Fitting a helical minibinder to the flagellar protein FliJ

A binding site built from helices poses a mixed chemical problem: aromatic and aliphatic side chains must be shielded from water, while the amides and charges beside them need either solvent or a partner. The site considered here, on the flagellar protein FliJ from Alcaligenaceae, is of this kind, and the binder is a 66-residue miniprotein. All structures and effects on binding described below come from computational prediction, and none has been measured in a laboratory.

The target sequence is: MSRNNDSFETLHELAVQKMDDAARVVAQTEANITQSIKQLEMLGEYRLDYIARLQARLQEGMSSAQCVNFQKFISTLEEALGQQRAIIAQLEKQVEKEREAWFEARREVNSMQALIDRRKQEQLKIANRQEQKMNDEFAARAYFASRRQQSGG

The starting binder is: MTLEELYREKAEAIAEGREALAKMMRAPREDRRRYFEIFSRSGDRLFELDRLEGEVKDREWEEKRR

Predicted complex (target, then binder):
């Protein structure tokens, strides 16, 4: 009596595990996006700090070479901002694919649940028919037993 | 220092700044300020090298005219 229910429940448990694993992957990528956005904000703050330093030095007087070289460092920061935005865009494309995989896994869980529910209803029908047959047998025995008592002779 | 050495040190400062920022992008959060400070010091060094350039050019010009 390793029941057909045990086999379906094992397959359902495996499908749920696959769905949970997919959800964990999505959650990790969402966390990575959040951290990457915080890095973008930090880089923006550093860019503003460096611009303020340039403005202060302009008030003190700068040669054209000094000004050009400060602009090179500001440009390096702006390149880093652009790279960080590209990383975020890449992660957003990645999480979209991972969400599709999670949706597919969830559909599998729902399909297995529907099969389990249908089999459970079929088993209940079989058990109800068997109980009804037993009840009919007891009623028949009681009926024929009482008819035997009536026959006197 | 020679003019050639000056231009080499300027290029090194620029490269150091770019590298520091790249490392900051990959670094754990607790290390990012340190890399930004390296970036800032590289800019300060380049600023100082730009200030010194006039003196180095004047010295080499006078040495050539003797």
């Amino acid at each position: 009596m390793s029941r057909n229910n045990d086999s379906f429940e094992t397959l359902h448990e495996l499908a749920v595990q696959k769905m949970d694993d997919a959800a964990r992957v999505v959650a990790q990528t969402e966390a990575n996006i959040t951290q990457s956005i915080k890095q973008l904000e930090m880089l923006g703050e550093y860019r503003l700090d460096y611009i303020a330093r340039l403005q202060a030095r302009l008030q003190e007087g700068m040669s054209s070479a000094q000004c050009v070289n400060f602009q090179k460092f500001i440009s390096t920061l702006e390149e880093a901002l652009g790279q960080q935005r590209a990383i975020i865009a890449q992660l957003e494309k990645q999480v979209e694919k991972e969400r599709e995989a999670w949706f597919e896994a969830r559909r599998e869980v729902n399909s297995m649940q529907a099969l389990i529910d249908r089999r459970k209803q079929e088993q209940l029908k079989i058990a109800n028919r068997q109980e009804q047959k037993m009840n009919d047998e007891f009623a028949a025995r009681a009926y024929f037993a009482s008819r035997r008592q009536q026959s006197g002779g | 220092m020679t003019l050639e050495e000056l231009y080499r040190e300027k290029a090194e400062a620029i490269a150091e700044g770019r590298e520091a920022l790249a490392k900051m992008m990959r670094a754990p959060r607790e290390d990012r300020r340190r890399y930004f400070e390296i970036f800032s010091r590289s800019g300060d060094r380049l600023f100082e090298l730009d200030r010194l350039e006039g003196e180095v050019k004047d010295r080499e010009w006078e040495e050539k005219r003797r």

At the outset, the binder's first helix lays L21, M24 and M25 against the target. Its second helix runs from R32, beside target Q39 and M42, to D50, beside target A65, Q66 and N69. Each round makes substitutions in the parent, meaning the best design so far, and is ranked against it.

Round 1. R18Y/D44E ranks lower than the parent. In the parent, R18 on the first helix forms a salt bridge with target E79, and D44 on the second pairs with target R53 and R57. Tyrosine removes a charge and glutamate moves one outward, so either could disturb this pairing, but the variant cannot be placed reliably on the target.

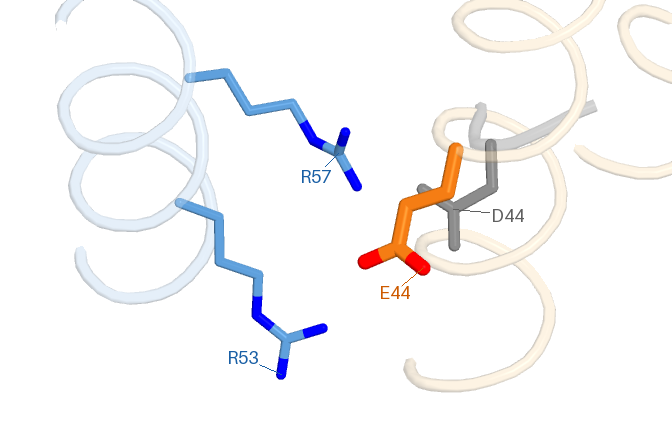
Binder substitution D44E beside target R53 and R57, with the old side chain gray, the new one orange and target residues blue. Each close-up shows one of several predicted models, with close polar atoms joined by dashes; the text counts only contacts that most of the models share.

Round 2. G17Y/R33K ranks far lower. G17 in the first helix only grazes target F73, as R33 in the second does target Y46. A tyrosine ring may not fit where glycine sits, although the variant's position is too uncertain to show this, and the lysine could also contribute.

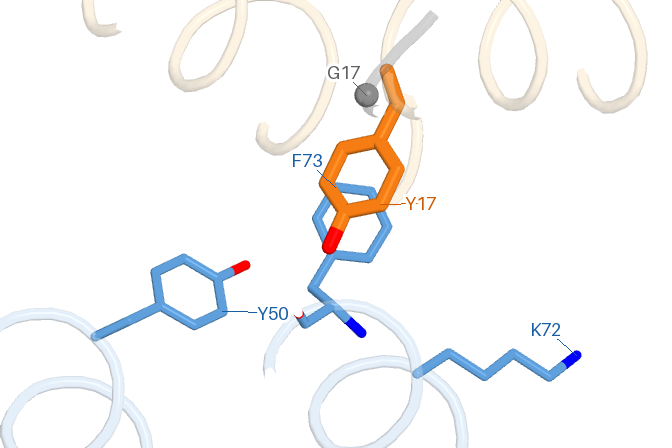
G17Y near target Y50, K72 and F73, with the variant superimposed on the parent's pose.

Round 3. With I14Y/D50N, the design ranks far below the parent. I14 on the first helix lies at the fringe of target K72 and F73, while D50 hydrogen-bonds to target N69. Added bulk or the loss of a charged acceptor may be responsible; no dependable binding mode emerges to distinguish them.

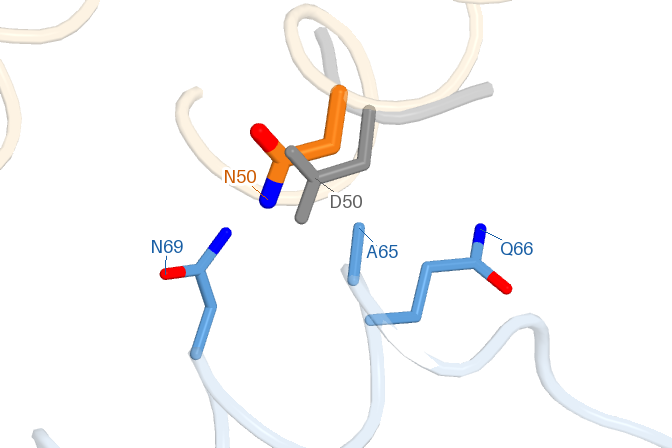
D50N overlaid on the parent's pose, beside target A65, Q66 and N69.

Round 4. I14W/F47T ranks lower. The parent's F47, on the second helix, rests among target R57, M62, Q66 and F70, a broad surface that a small, polar threonine would probably cover poorly. The predicted complex is uncertain, however, and the large tryptophan at binder position 14 may share the cost.

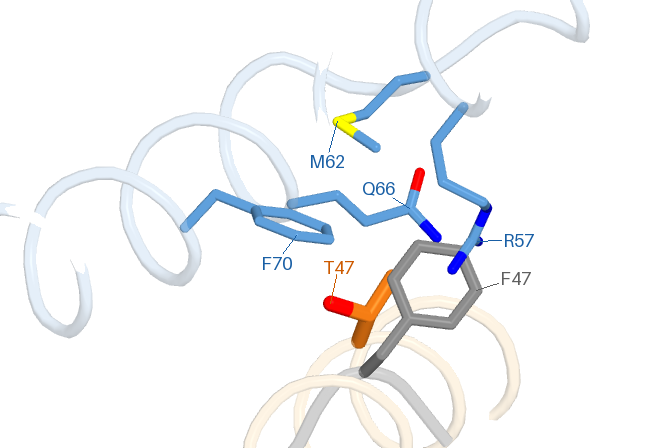
F47T among target R57, M62, Q66 and F70.

Round 5. R32Q/G43S ranks far higher and becomes the parent. Both sites lie on the second helix. Where R32 simply leans on target Q39 and M42, Q32 hydrogen-bonds to Q39 and keeps the M42 contact. G43 scarcely reaches target Y50 and F73, whereas S43 meets both rings and hydrogen-bonds to Y50. Binder R29 also takes over from M24 in touching target M42. Serine plausibly fills a small gap and steadies the helix, but the gain cannot be assigned to either substitution alone.

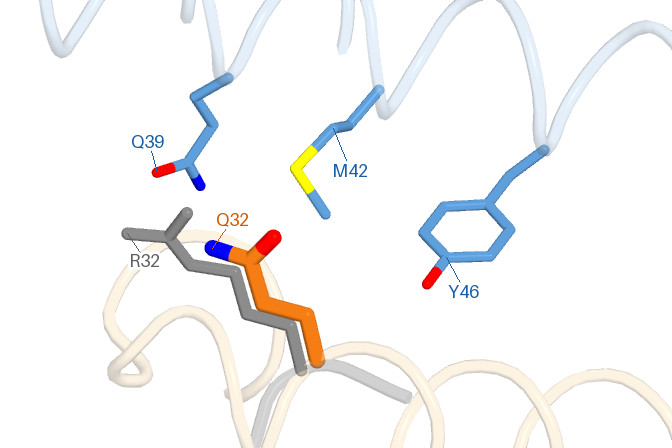
R32Q with target Q39, M42 and Y46.

Round 6. A far lower rank follows from G17L/M24S/F47W. Serine shortens a first-helix side chain that lies against target Y46, while leucine adds volume near target F73 and tryptophan enlarges the ring facing target M62 and F70. Lost packing and crowding are both conceivable, but the model offers no trustworthy arrangement to inspect.

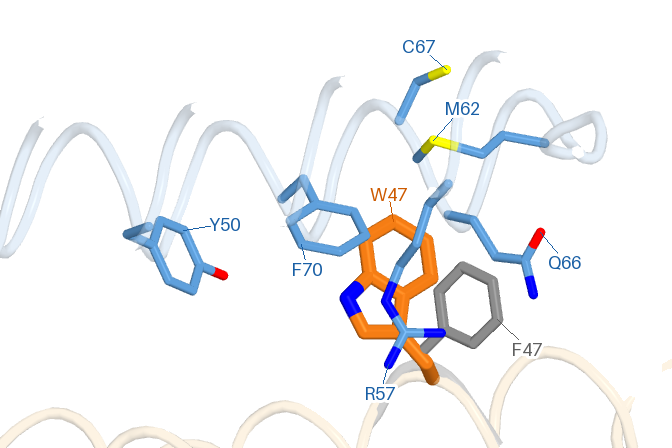
F47W superimposed on the parent's pose, near target Y50, R57, M62, Q66, C67 and F70.

Round 7. Q32R/R33L also ranks far lower. It replaces the glutamine bonded to target Q39 and the neighbouring arginine, which in this parent rests on target Y46. Leucine may lack the reach or polarity needed at binder position 33, but without a well-defined complex the two effects remain entangled.

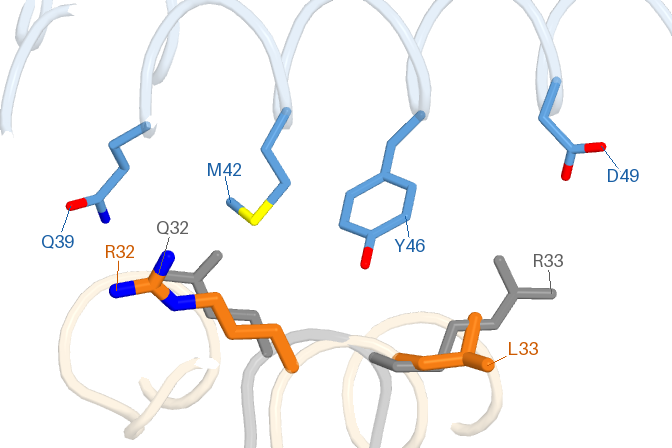
Q32R/R33L beside target Q39, M42, Y46 and D49.

Round 8. S40L/L46V ranks higher, and both second-helix substitutions are carried forward. S40 only brushes target R53, while L40 lies against both Y50 and R53. V46 retains the leucine's contact with target N69 and adds F73, which binder I14 now engages too. A reasonable inference is that leucine covers exposed nonpolar surface while the shorter valine lets the helices settle closer.

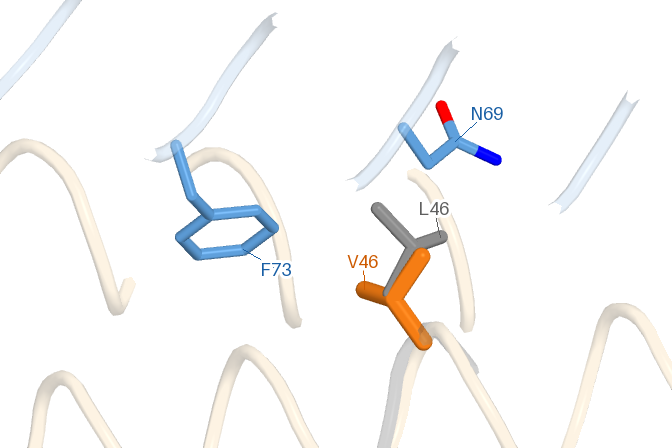
L46V next to target N69 and F73.

Round 9. L21I/M24L/F36Y ranks higher again, giving a new parent. F36 on the second helix contacts target Y46; Y36 preserves this, touches and hydrogen-bonds to target D49, and bonds to the backbone of Y46 and Y50. The first helix sheds contacts: I21 keeps target T76 and L77 but loses A80, L24 keeps target Y46 but loses L43, and M25 leaves target Q84. The new hydroxyl is an attractive explanation, though this round does not isolate it.

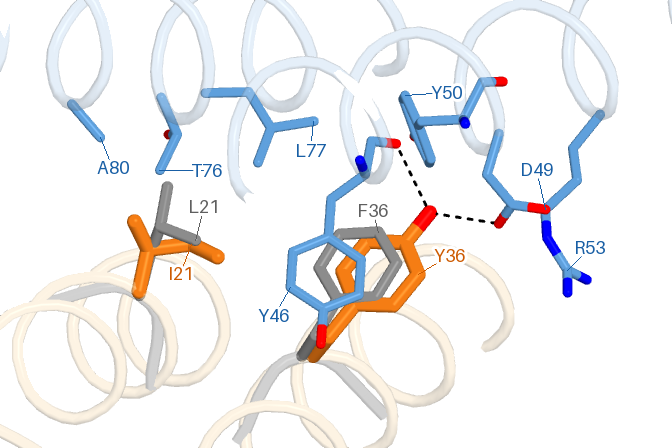
F36Y and L21I with target Y46, D49, Y50, R53, T76, L77 and A80.

Round 10. S43M/V46F ranks far below the parent. M43 extends to target F70 but forfeits the hydrogen bond to Y50, while F46 touches the same target residues as valine. Binder R18, L40 and S42 lose their packing against target T76, Y50 and F73, respectively, suggesting that the larger side chains wedge the surfaces apart.

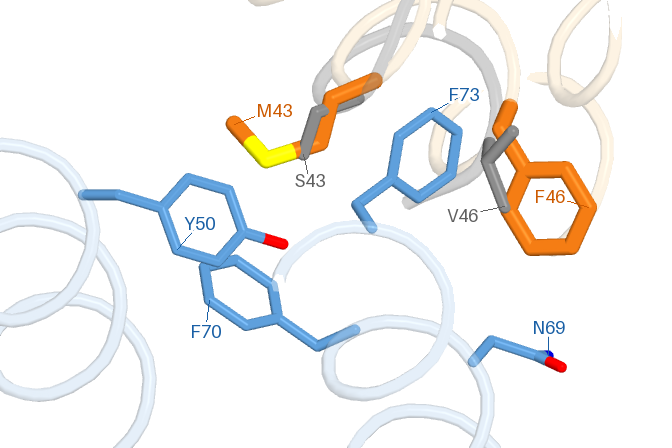
S43M/V46F facing target Y50, N69, F70 and F73.

Round 11. For L40W/S43I, the rank is far lower. W40 still meets target Y50 and R53, and I43 still meets Y50 and F73, but the serine's hydrogen bond disappears and binder F39 loses target T76. Together with round 10, this suggests that binder position 43 suits a small hydroxyl-bearing residue, although neither round changes it alone.

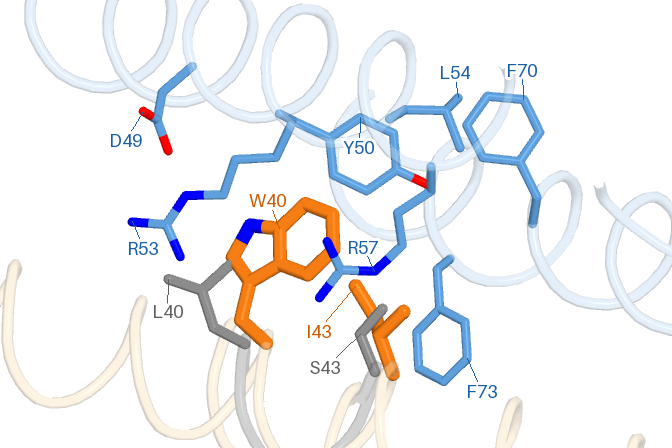
L40W/S43I near target Y50, R53, F70 and F73.

Round 12. Y36M/F47W ranks about level with the parent, which is retained. M36 keeps contact with target Y46 but none of the tyrosine's hydrogen bonds, and W47 reproduces the phenylalanine's contacts. Binder D44 gains a salt bridge to target R53, while binder R33 loses both its backbone hydrogen bond with Y46 and its proximity to the like-charged R53. Either these changes offset one another or the tyrosine's bonds contribute little.

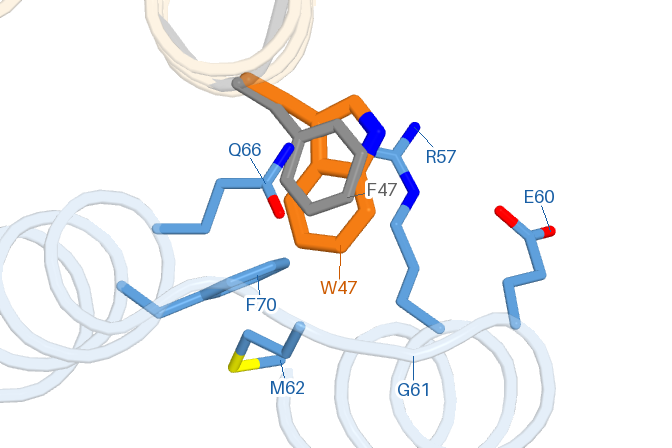
F47W among target R57, E60, G61, M62, Q66 and F70.

Round 13. Q32R/Y36F/F47L leaves the rank essentially unchanged, and the parent stands. R32 here hydrogen-bonds to target Q39, as glutamine does. F36 touches target Y46 and D49 without hydrogen bonds, and L47 keeps target Q66 and F70 while losing R57 and M62. Arginine thus seems tolerable at binder position 32, pointing toward R33L as the liability in round 7, albeit in a different parent.

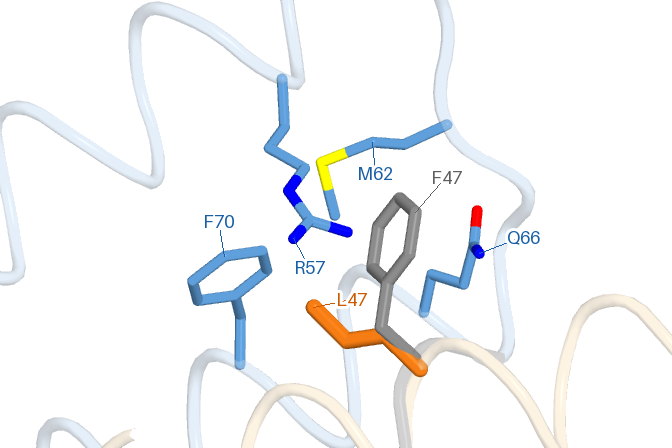
F47L beside target R57, M62, Q66 and F70.

Round 14. F39V/S42M/D50M ranks far lower. F39, midway along the second helix, spans target Y50, F73, T76 and L77, whereas V39 makes no lasting contact. M42 engages target F73 less than serine does, M50 cannot keep the hydrogen bond to target N69, and binder R18 loses its salt bridge to E79. New first-helix contacts with target L43, T76 and Q83 evidently do not compensate. A cavity left by the missing ring is a likely contributor.

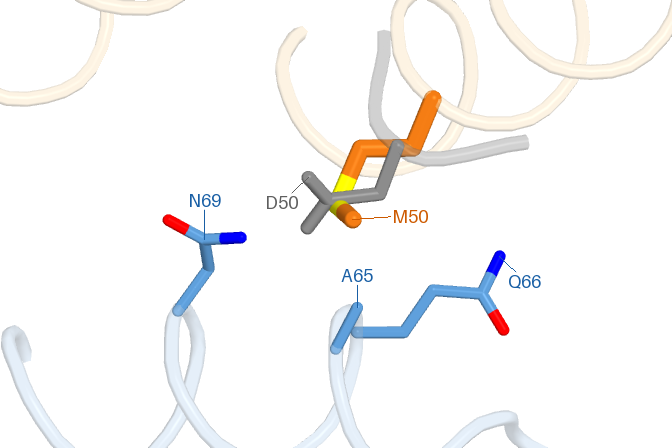
D50M with target A65, Q66 and N69.

Round 15. Y36F/F47L ranks on a par with the parent and is not adopted. As in round 13, the tyrosine's hydrogen bonds vanish and L47 falls short of target R57 and M62, but binder R33 now gains a salt bridge to target D49. The hydroxyl appears dispensable, which cautions against crediting it with the gain in round 9.

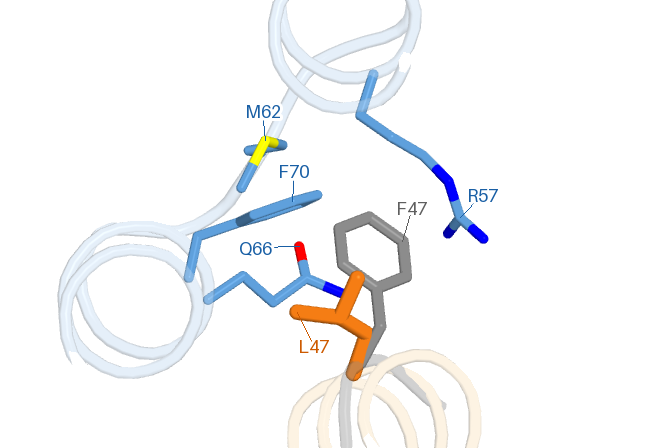
F47L and the surrounding target residues R57, M62, Q66 and F70.

Round 16. F39L/L40P/F47N ranks far lower. The substitutions remove the ring lying against target Y50 and F73, put proline within the second helix, and offer a polar amide to target M62 and F70. Each could plausibly weaken predicted binding, but the complex is too poorly defined to apportion the loss.

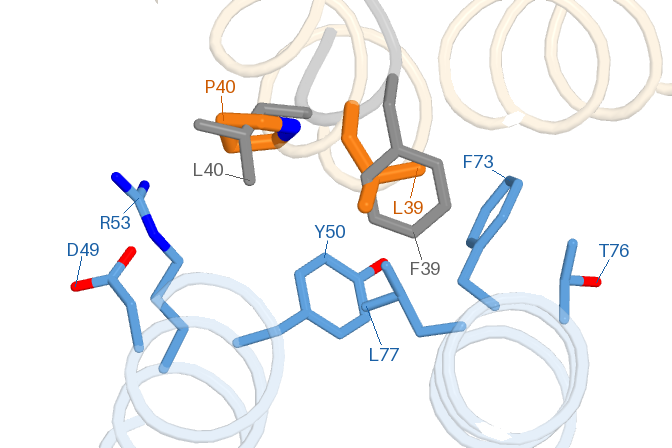
F39L and L40P near target D49, Y50, R53, F73, T76 and L77.

The best design is the parent established in round 9. It carries L21I/M24L/R32Q/F36Y/S40L/G43S/L46V, ranks far higher than the start and has a confidently predicted interface.

Its sequence is: MTLEELYREKAEAIAEGREAIAKLMRAPREDQRRYYEIFLRSSDRVFELDRLEGEVKDREWEEKRR

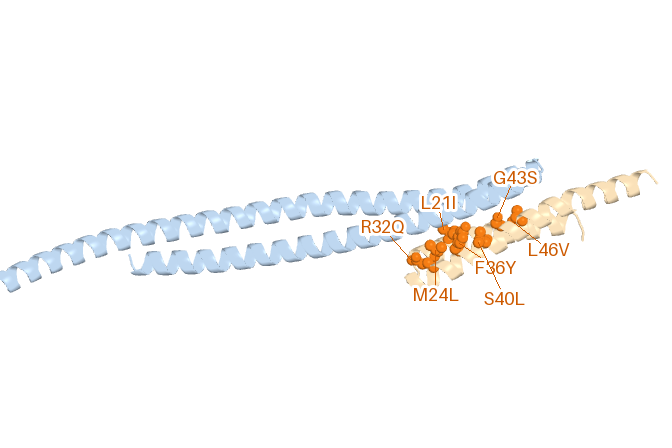
The whole final complex, with the target pale blue, the binder pale orange and side chains that differ from the start as orange spheres.

The predictions favor a binder whose second helix fits closely over target Y46, Y50 and F73. At its centre, they favor phenylalanine at position 39, leucine at 40, a small hydrogen-bonding residue at 43 and a compact one at 46, supported by aliphatic side chains at 14, 21, 24 and 25 on the first helix. Polar partners line the rim: binder R18 with target E79, Q32 with Q39, D44 with R57 and D50 with N69. Binder positions 36 and 47 appear more permissive, accepting tyrosine, phenylalanine or methionine at the former and phenylalanine, tryptophan or leucine at the latter. Because substitutions always come in combination, the features to avoid are inferred: bulky residues at 17 and 43, aromatic rings at 14 and 46, leucine at 33, a smaller side chain at 39, small polar residues at 47, loss of the aspartate at 50, and proline within the binding helix.